User: The surface the binder covers is a patch of helices and loops on a response regulator receiver protein from Geotalea uraniireducens. It mixes greasy side chains with a tyrosine, lysines and an acid. The binder is a nanobody, and both chains are numbered straight along the sequences shown, not by an antibody scheme.
Target, possibly one domain of the protein: MFLRPELMDEKIRRCRLSAKRIVVVDDSRVVLSVVTDILEAAGHNAVATQSGIEANTYIYGQHPPDLILLDVEMPLLNGDKKASIYKADLHLKKTPIILMSHKTDAEMEELCQSSGADGYILKPFEKDALLELLRKYC
Starting binder: DVQLQASGGGSVQAGGSLRLSCVASQNLFPLGVMGWYRQVPGSQRERVALIFGGNTNYAGSVEGRFTISRDNAKNSIYLQMNNLKPEDSAVYYCRAIDYNDYWGQGTQVTVSS

In silico complex, binder last:
Amino acid sequence: MFLRPELMDEKIRRCRLSAKRIVVVDDSRVVLSVVTDILEAAGHNAVATQSGIEANTYIYGQHPPDLILLDVEMPLLNGDKKASIYKADLHLKKTPIILMSHKTDAEMEELCQSSGADGYILKPFEKDALLELLRKYC
Amino acid sequence: DVQLQASGGGSVQAGGSLRLSCVASQNLFPLGVMGWYRQVPGSQRERVALIFGGNTNYAGSVEGRFTISRDNAKNSIYLQMNNLKPEDSAVYYCRAIDYNDYWGQGTQVTVSS
């Protein structure tokens, strides 16, 4: 319970008090760096990887992540297909999965519907768009 | 295309043991996830045990009683099930997650009181 907030923005205060473990999977080191910086500045623990197979090590552990960000355009692994696989697992069913892509809003709405992903964010990222998405799912 | 063949199910009295085997038709990536799920009629499949890289993960209801292991040379995983209880009765499915999601056909385990 807060005695008195030192911050005027309730969204920032809530994110800080509910630090989350977020797994980010993208084959671009630039994207991983940008997303990681934003997540950690918001008080979350980001676990970044370029490998969809390595990502399983972070996702299937004893405690599922609080959020998974998946790149759609990976060379060996479609993020939307991976989202479907994760959502089929009962122990991951409540973990929000957000797709990341250069595609259009219309395409991404369709991919979320077919994959079961909970939402999407378009690249290139705007900081405020990512923060708003974190507010919704964190 | 990977095929998974599960075997080793059967009937046993409570307190008994069984060992399940699952063989994959092709090598999977070493960091790929393999494991066992179980399902009783009318329920969703629930995770029993996973093995991935050097790590394992067990459902709380089986921890201490079940042991998953992997033999990469034989493309196989195993589930040693000890001190079986009637509530362990289910169809047990092996699963492999690589670039794709593969399921075996299941093997019945029945534990009688």
What does the start hold on to?

Expert: First, a caution: the structures and the shifts in binding alike are a model's forecasts, not laboratory observations. In the modelled complex, R95 in the binder's CDR3 forms a salt bridge with the target's D89, which also takes a hydrogen bond from framework Y37. Binder residues V33, L50, F52 and I97 gather around the target's Y60. N57 hydrogen-bonds to the target's backbone at Y60 and G61, and N100 to the side chain of its K81.

User: Step 1 starts from that design and makes one change in CDR1, G to Y at position 32. The glycine only grazes the target's I53. Would a tyrosine strengthen the predicted grip?

Expert: No, the predicted grip weakens, so the start remains the best design so far. The model finds no reliable placement for Y32. A likely reason is size: a large aromatic ring replaces a residue with no side chain.

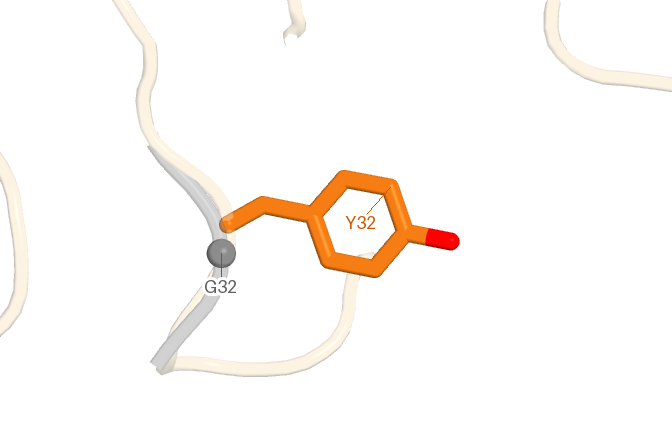
G to Y at position 32, old side chain gray and new one orange; target residues are blue in these close-ups, but none is near enough to be drawn here. In every panel, a dashed line is a polar contact in that particular model; a bond that most other predictions lack is treated as absent in the text.

User: Step 2 goes to CDR2, with L to P at position 50. The leucine rests against the target's Y60. Is proline bad news for predicted binding?

Expert: Yes, predicted binding suffers, and the change is dropped. P50 has no dependable position in the model, so its contact with Y60 can't be counted on. Proline is smaller and more rigid than leucine, which probably makes it a poorer partner for that ring.

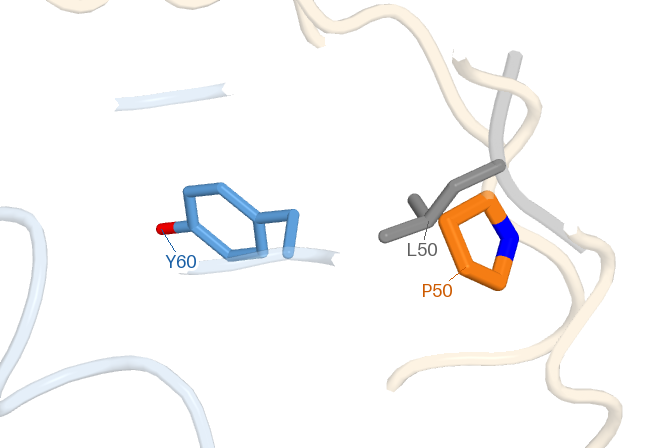
L to P at position 50, beside the target's Y60.

User: Step 3 pairs two changes: L to K at position 31 in CDR1, and N to W at position 100 in CDR3. L31 lies against the target's E54, and N100 hydrogen-bonds to its K81. Better binder, worse binder, or equivalent?

Expert: A worse binder, by prediction, so neither change is kept. The model places neither new side chain with confidence. Tryptophan can't easily stand in for asparagine's polar contact with K81, which may contribute, but the pair was tried together and the loss can't be assigned to either.

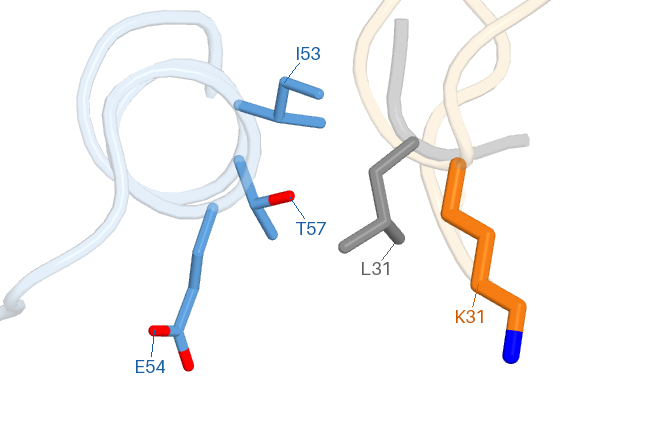
L to K at position 31, near the target's I53, E54 and T57.

User: Step 4 is Y to W at position 99 in CDR3. The tyrosine sits among the target's I53, L76 and L77. Does the larger ring improve the modelled fit?

Expert: No, predicted binding worsens, and Y99 stays. The pose of W99 is uncertain, so none of the three old contacts is assured. The surroundings are greasy enough for tryptophan, which suggests that its bulk is the problem.

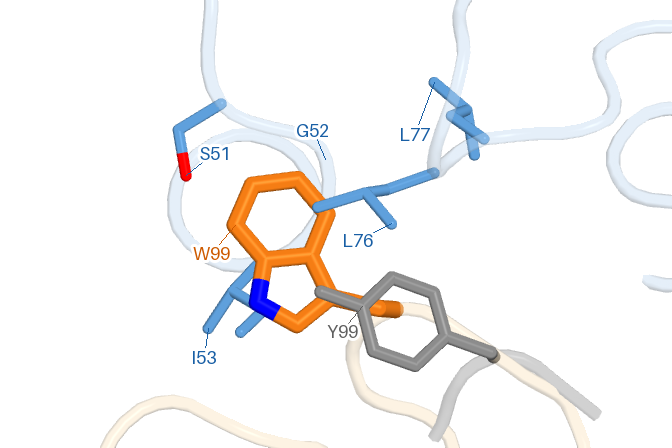
Y to W at position 99, with the target's S51, G52, I53, L76 and L77.

User: Step 5 is I to L at position 97, also in CDR3, where the isoleucine leans on the target's Y60. Could leucine give a tighter predicted hold?

Expert: The predicted hold stays about the same, so the best design so far keeps I97. L97 still meets Y60 and adds the target's I85, while framework R47 loses its contact with the target's H91. Isoleucine and leucine are alike in size and greasiness, which fits so small an effect.

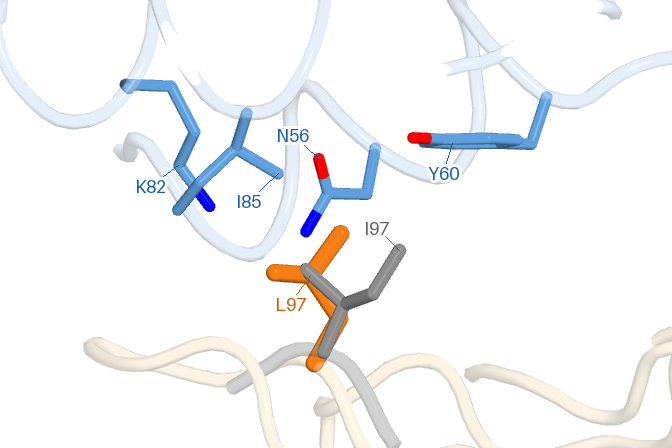
I to L at position 97, with the target's N56, Y60, K82 and I85.

User: Step 6 returns to CDR2 with L to F at position 50, where the leucine still touches the target's Y60. Is predicted binding impaired?

Expert: Yes, it is impaired, and L50 stays. The model can't settle where F50 goes. An aromatic ring could in principle suit Y60, so the likelier trouble is that phenylalanine is too big for the space leucine fills.

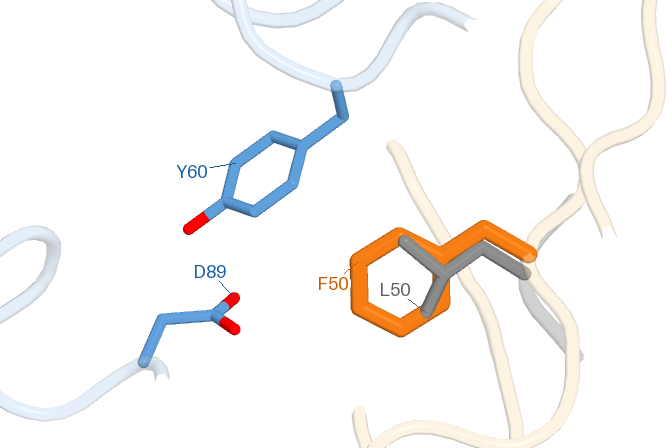
L to F at position 50, with the target's Y60 and D89.

User: Step 7 is F to Y at position 52 in CDR2. The phenylalanine touches the target's T57, Y60 and G61. Would the added hydroxyl strengthen the predicted grip?

Expert: No, predicted binding stays roughly where it was, and F52 is retained. Y52 keeps T57 and G61 but no longer packs against Y60. The two side chains share the same ring and nearly the same size, which probably explains the near tie.

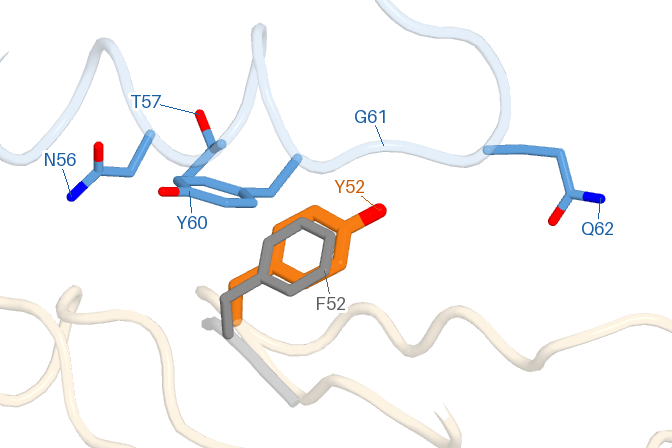
F to Y at position 52, with the target's N56, T57, Y60, G61 and Q62.

User: Step 8 makes two changes in CDR1: L to Q at position 31 and V to T at position 33. L31 lies on the target's E54, and V33 on its N56 and Y60. Are they bad news for predicted binding?

Expert: Yes, the pair is predicted to bind worse, and both are discarded. Neither Q31 nor T33 has a trustworthy pose. Both swaps trade a greasy side chain for a polar one, which may weaken the packing, though the two effects can't be separated.

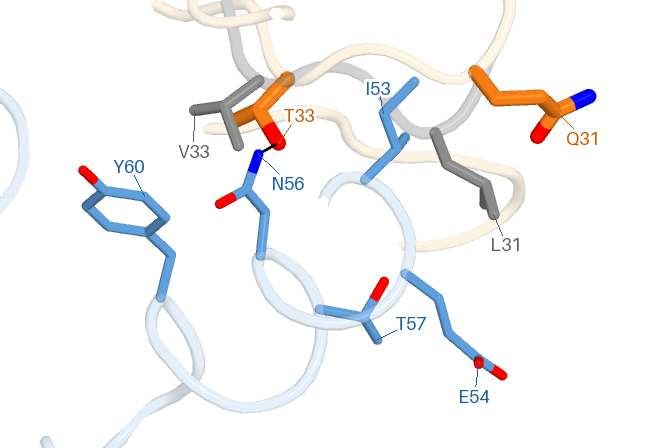
L to Q at position 31 and V to T at position 33, with the target's I53, E54, N56, T57 and Y60.

User: Step 9 makes two changes in CDR3: R to W at position 95 and I to F at position 97. R95 holds the salt bridge with the target's D89, and I97 packs against its Y60. Better, worse, or equivalent?

Expert: Worse, by prediction, and neither change is carried forward. Both new rings lack a confident placement. Tryptophan has no charge to offer D89, so a lost salt bridge probably matters, but the step doesn't show how much F97 adds.

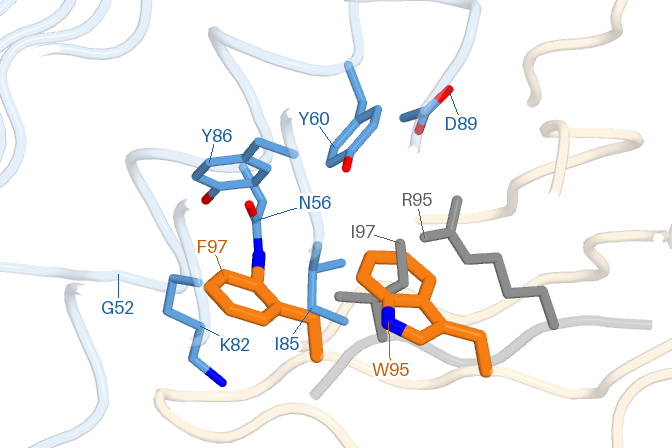
R to W at position 95 and I to F at position 97, with the target's G52, N56, Y60, K82, I85, Y86 and D89.

User: Step 10 is F to T at position 52 in CDR2, where the phenylalanine meets the target's T57, Y60 and G61. Does threonine improve the modelled fit?

Expert: Yes, predicted binding improves, and T52 joins the best design so far. T52 itself touches only T57. Elsewhere, the backbone of binder D98 gains a hydrogen bond to the target's N56, while N57 loses its bond to the backbone of G61. That tally doesn't clearly explain the gain; it suggests only that a large ring isn't needed here.

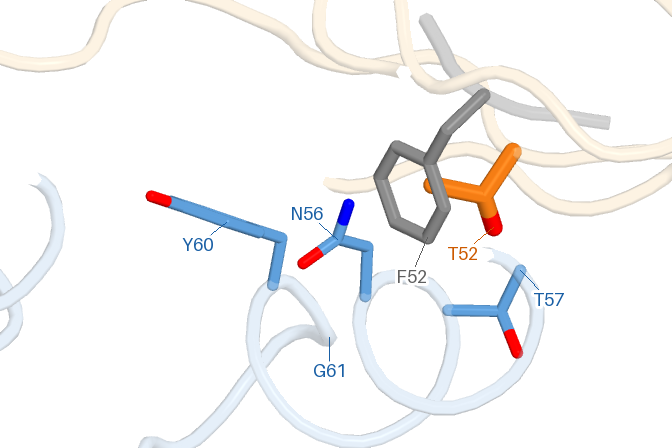
F to T at position 52, with the target's N56, T57, Y60 and G61.

User: Step 11 is Y to N at position 99 in CDR3. In the best design so far, the tyrosine packs on the target's I53 and L76. Could asparagine give a tighter predicted hold?

Expert: Yes, a tighter predicted hold, and N99 is kept. It packs on the target's I53 and L77, and binder T52 now reaches Y60. The contacts change too little to account for the result with certainty, but a smaller, polar side chain evidently suits the model here.

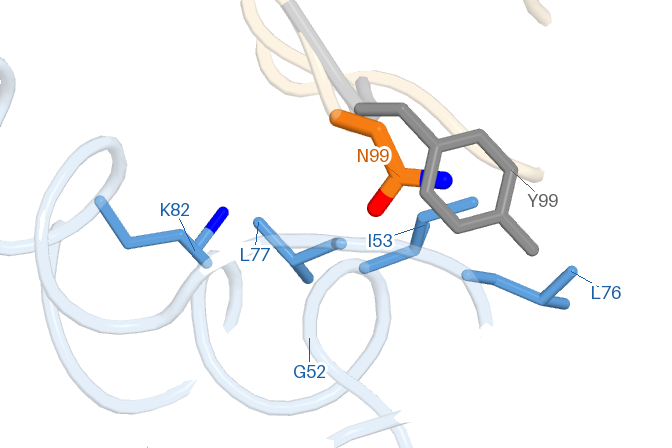
Y to N at position 99, with the target's G52, I53, L76, L77 and K82.

User: Step 12 is R to Y at position 95 in CDR3, where the arginine forms the salt bridge with the target's D89. Is predicted binding impaired?

Expert: Yes, severely: the prediction is far worse, and R95 stays. Y95 has no confident pose. With only this residue changed, the likely reason is plain: tyrosine lacks the positive charge that pairs with D89.

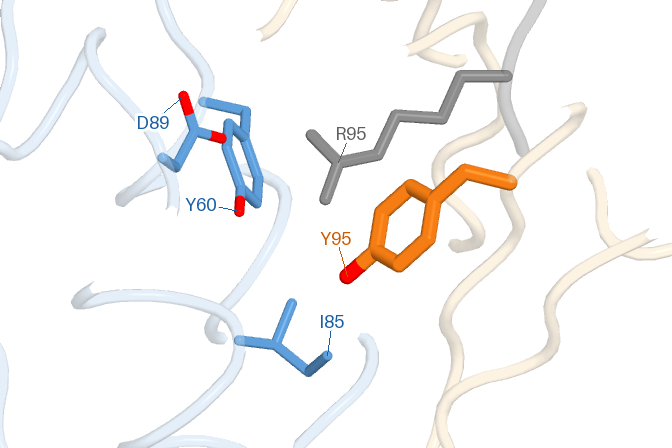
R to Y at position 95, with the target's Y60, I85 and D89.

User: Step 13 combines L to I at position 31 in CDR1 with D to S at position 101 in CDR3. L31 now packs on the target's I53, and D101 on its I85. Would the pair strengthen the predicted grip?

Expert: Yes, it strengthens predicted binding, and both changes are kept. I31 makes no steady contact in this model, while S101 still meets I85. Binder R47 gains a hydrogen bond to the backbone of the target's G61, and N99 lets go of I53. Removing a negative charge beside greasy I85 may help, but the step can't divide the credit.

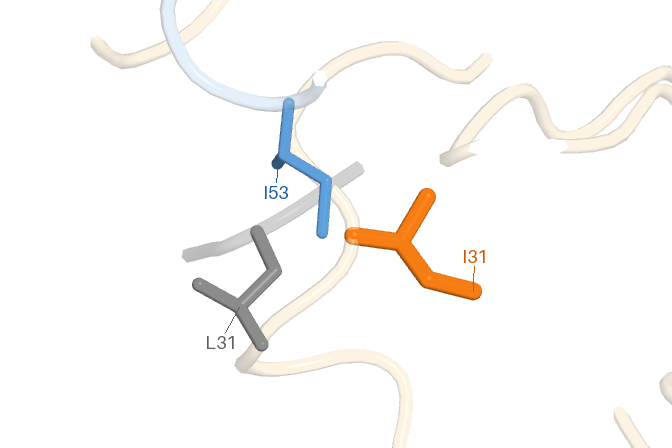
L to I at position 31, beside the target's I53.

User: Step 14 makes two changes in CDR1: F to S at position 29 and G to V at position 32. F29 has no steady contact with the target, and G32 only brushes its I53 and T57. Are they bad news for predicted binding?

Expert: No, good news: predicted binding rises, and both are carried forward. S29 still touches nothing steadily, and V32 just skims I53. Around them, I31 now packs on the target's E54, T52 trades Y60 for T57, and the backbone of I97 hydrogen-bonds to N56. The gain may come through these neighbors, but which change drives it is unknown.

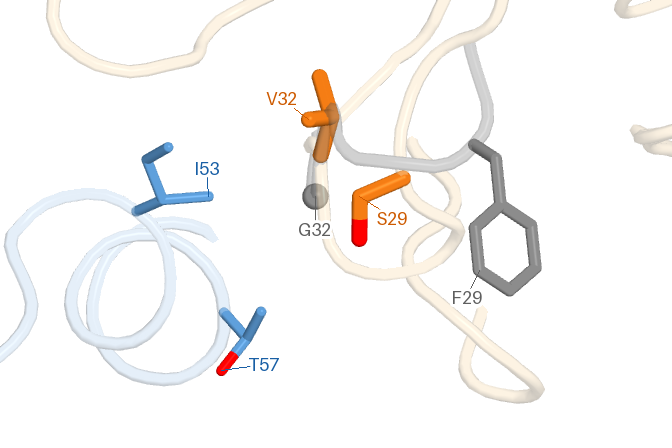
F to S at position 29 and G to V at position 32, with the target's I53 and T57.

User: Step 15 is I to F at position 31 in CDR1, where the isoleucine packs on the target's I53 and E54. Better, worse, or equivalent?

Expert: Worse, by prediction, so I31 stays. F31 keeps both contacts and adds T57; Y37 also packs on the target's D89, and S101 on its I85. Against that, R47 loses its hydrogen bond to the backbone of G61. That loss may matter, but the contacts as a whole don't explain the drop.

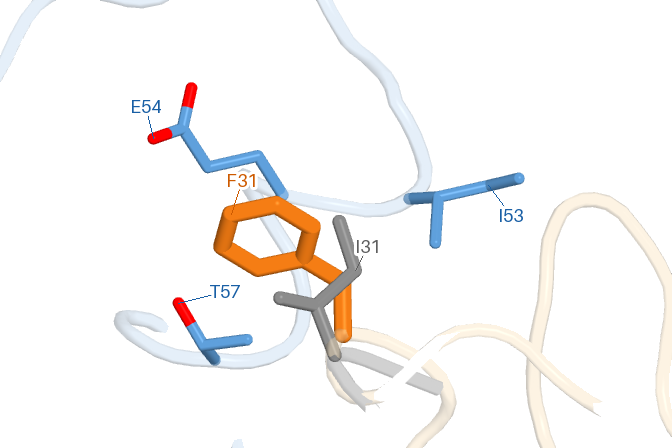
I to F at position 31, with the target's I53, E54 and T57.

User: Step 16 pairs I to R at position 31 in CDR1 with T to L at position 52 in CDR2. I31 touches the target's I53 and E54, and T52 its T57. Does the pair improve the modelled fit?

Expert: No, predicted binding becomes far worse, and both changes are rejected. Neither R31 nor L52 has a reliable pose. Arginine's charge is opposite to E54's, so charge alone doesn't account for the fall, and the step can't say which change does the harm.

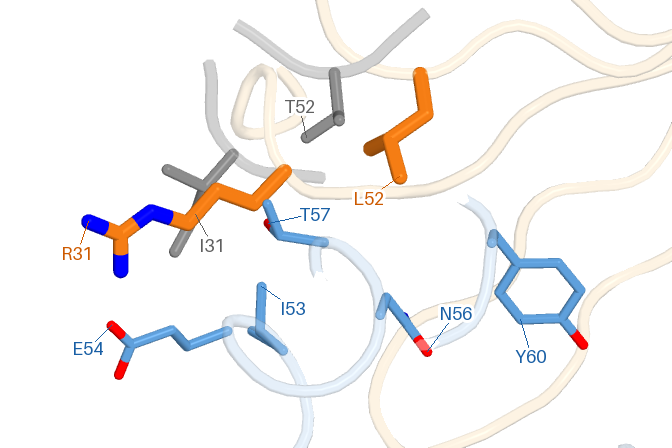
I to R at position 31 and T to L at position 52, with the target's I53, E54, N56, T57 and Y60.

User: Step 17 is N to G at position 99 in CDR3. The asparagine now hydrogen-bonds to the backbone of the target's L76 and packs on L77. Could glycine give a tighter predicted hold?

Expert: No, a far looser one, by prediction, and N99 stays. G99 only grazes the target's I53, L77 and I85. R47 also loses its bond to the backbone of G61, and D98 its backbone bond to K82, despite new packing by Y37 on D89 and S101 on I85. Glycine has no side chain to make asparagine's hydrogen bond, which is the likeliest cause.

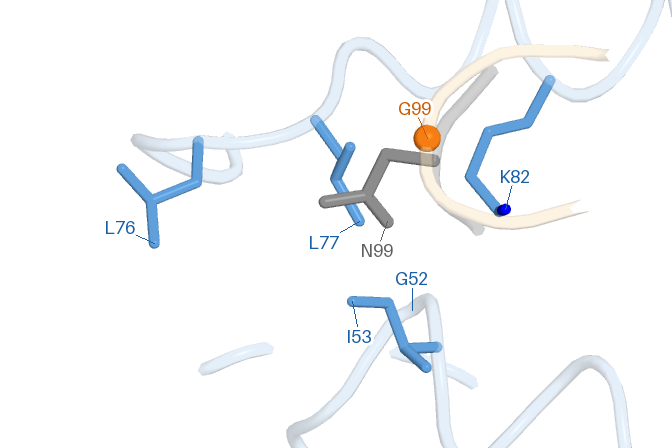
N to G at position 99, with the target's G52, I53, L76, L77 and K82.

User: Which design stands at the end, and what does this target want from a binder?

Expert: The best overall is the design from step 14, predicted to bind far better than the start. It carries S29, I31, V32, T52, N99 and S101.
Final binder: DVQLQASGGGSVQAGGSLRLSCVASQNLSPIVVMGWYRQVPGSQRERVALITGGNTNYAGSVEGRFTISRDNAKNSIYLQMNNLKPEDSAVYYCRAIDNNSYWGQGTQVTVSS

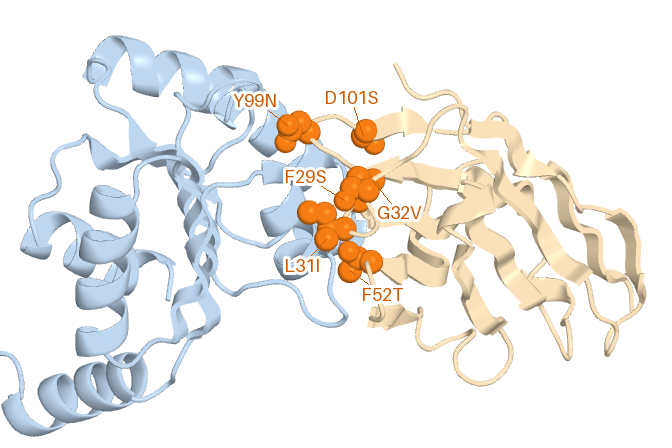
The whole final complex, target pale blue and binder pale orange, with the side chains that differ from the start as orange spheres.

The predictions favor a positive charge at position 95, facing the target's D89: tyrosine there is far worse. Around the target's Y60 they favor medium-sized greasy side chains. Leucine at 50 beats both proline and phenylalanine, and isoleucine or leucine serves about equally at 97. V33 belongs to the same cluster, though it was changed only alongside L31.

Position 99 needs a side chain, but a modest one: asparagine beats tyrosine, tryptophan falls below tyrosine, and glycine is far worse than asparagine. At 52, threonine beats phenylalanine, which tyrosine merely equals; leucine was tried only with R31. At 31, isoleucine is favored over phenylalanine, while lysine, glutamine and arginine failed only in company, so their own effects stay open. At 32, avoid tyrosine; valine is accepted alongside S29.

Polar contacts complete the modelled interface: Y37 with D89, R47 with H91 and the backbone of Y60 and G61, N57 with the backbone of Y60, and N100 with K81. Keeping them is sensible, though none was tested alone. Whether the final design really binds remains unknown.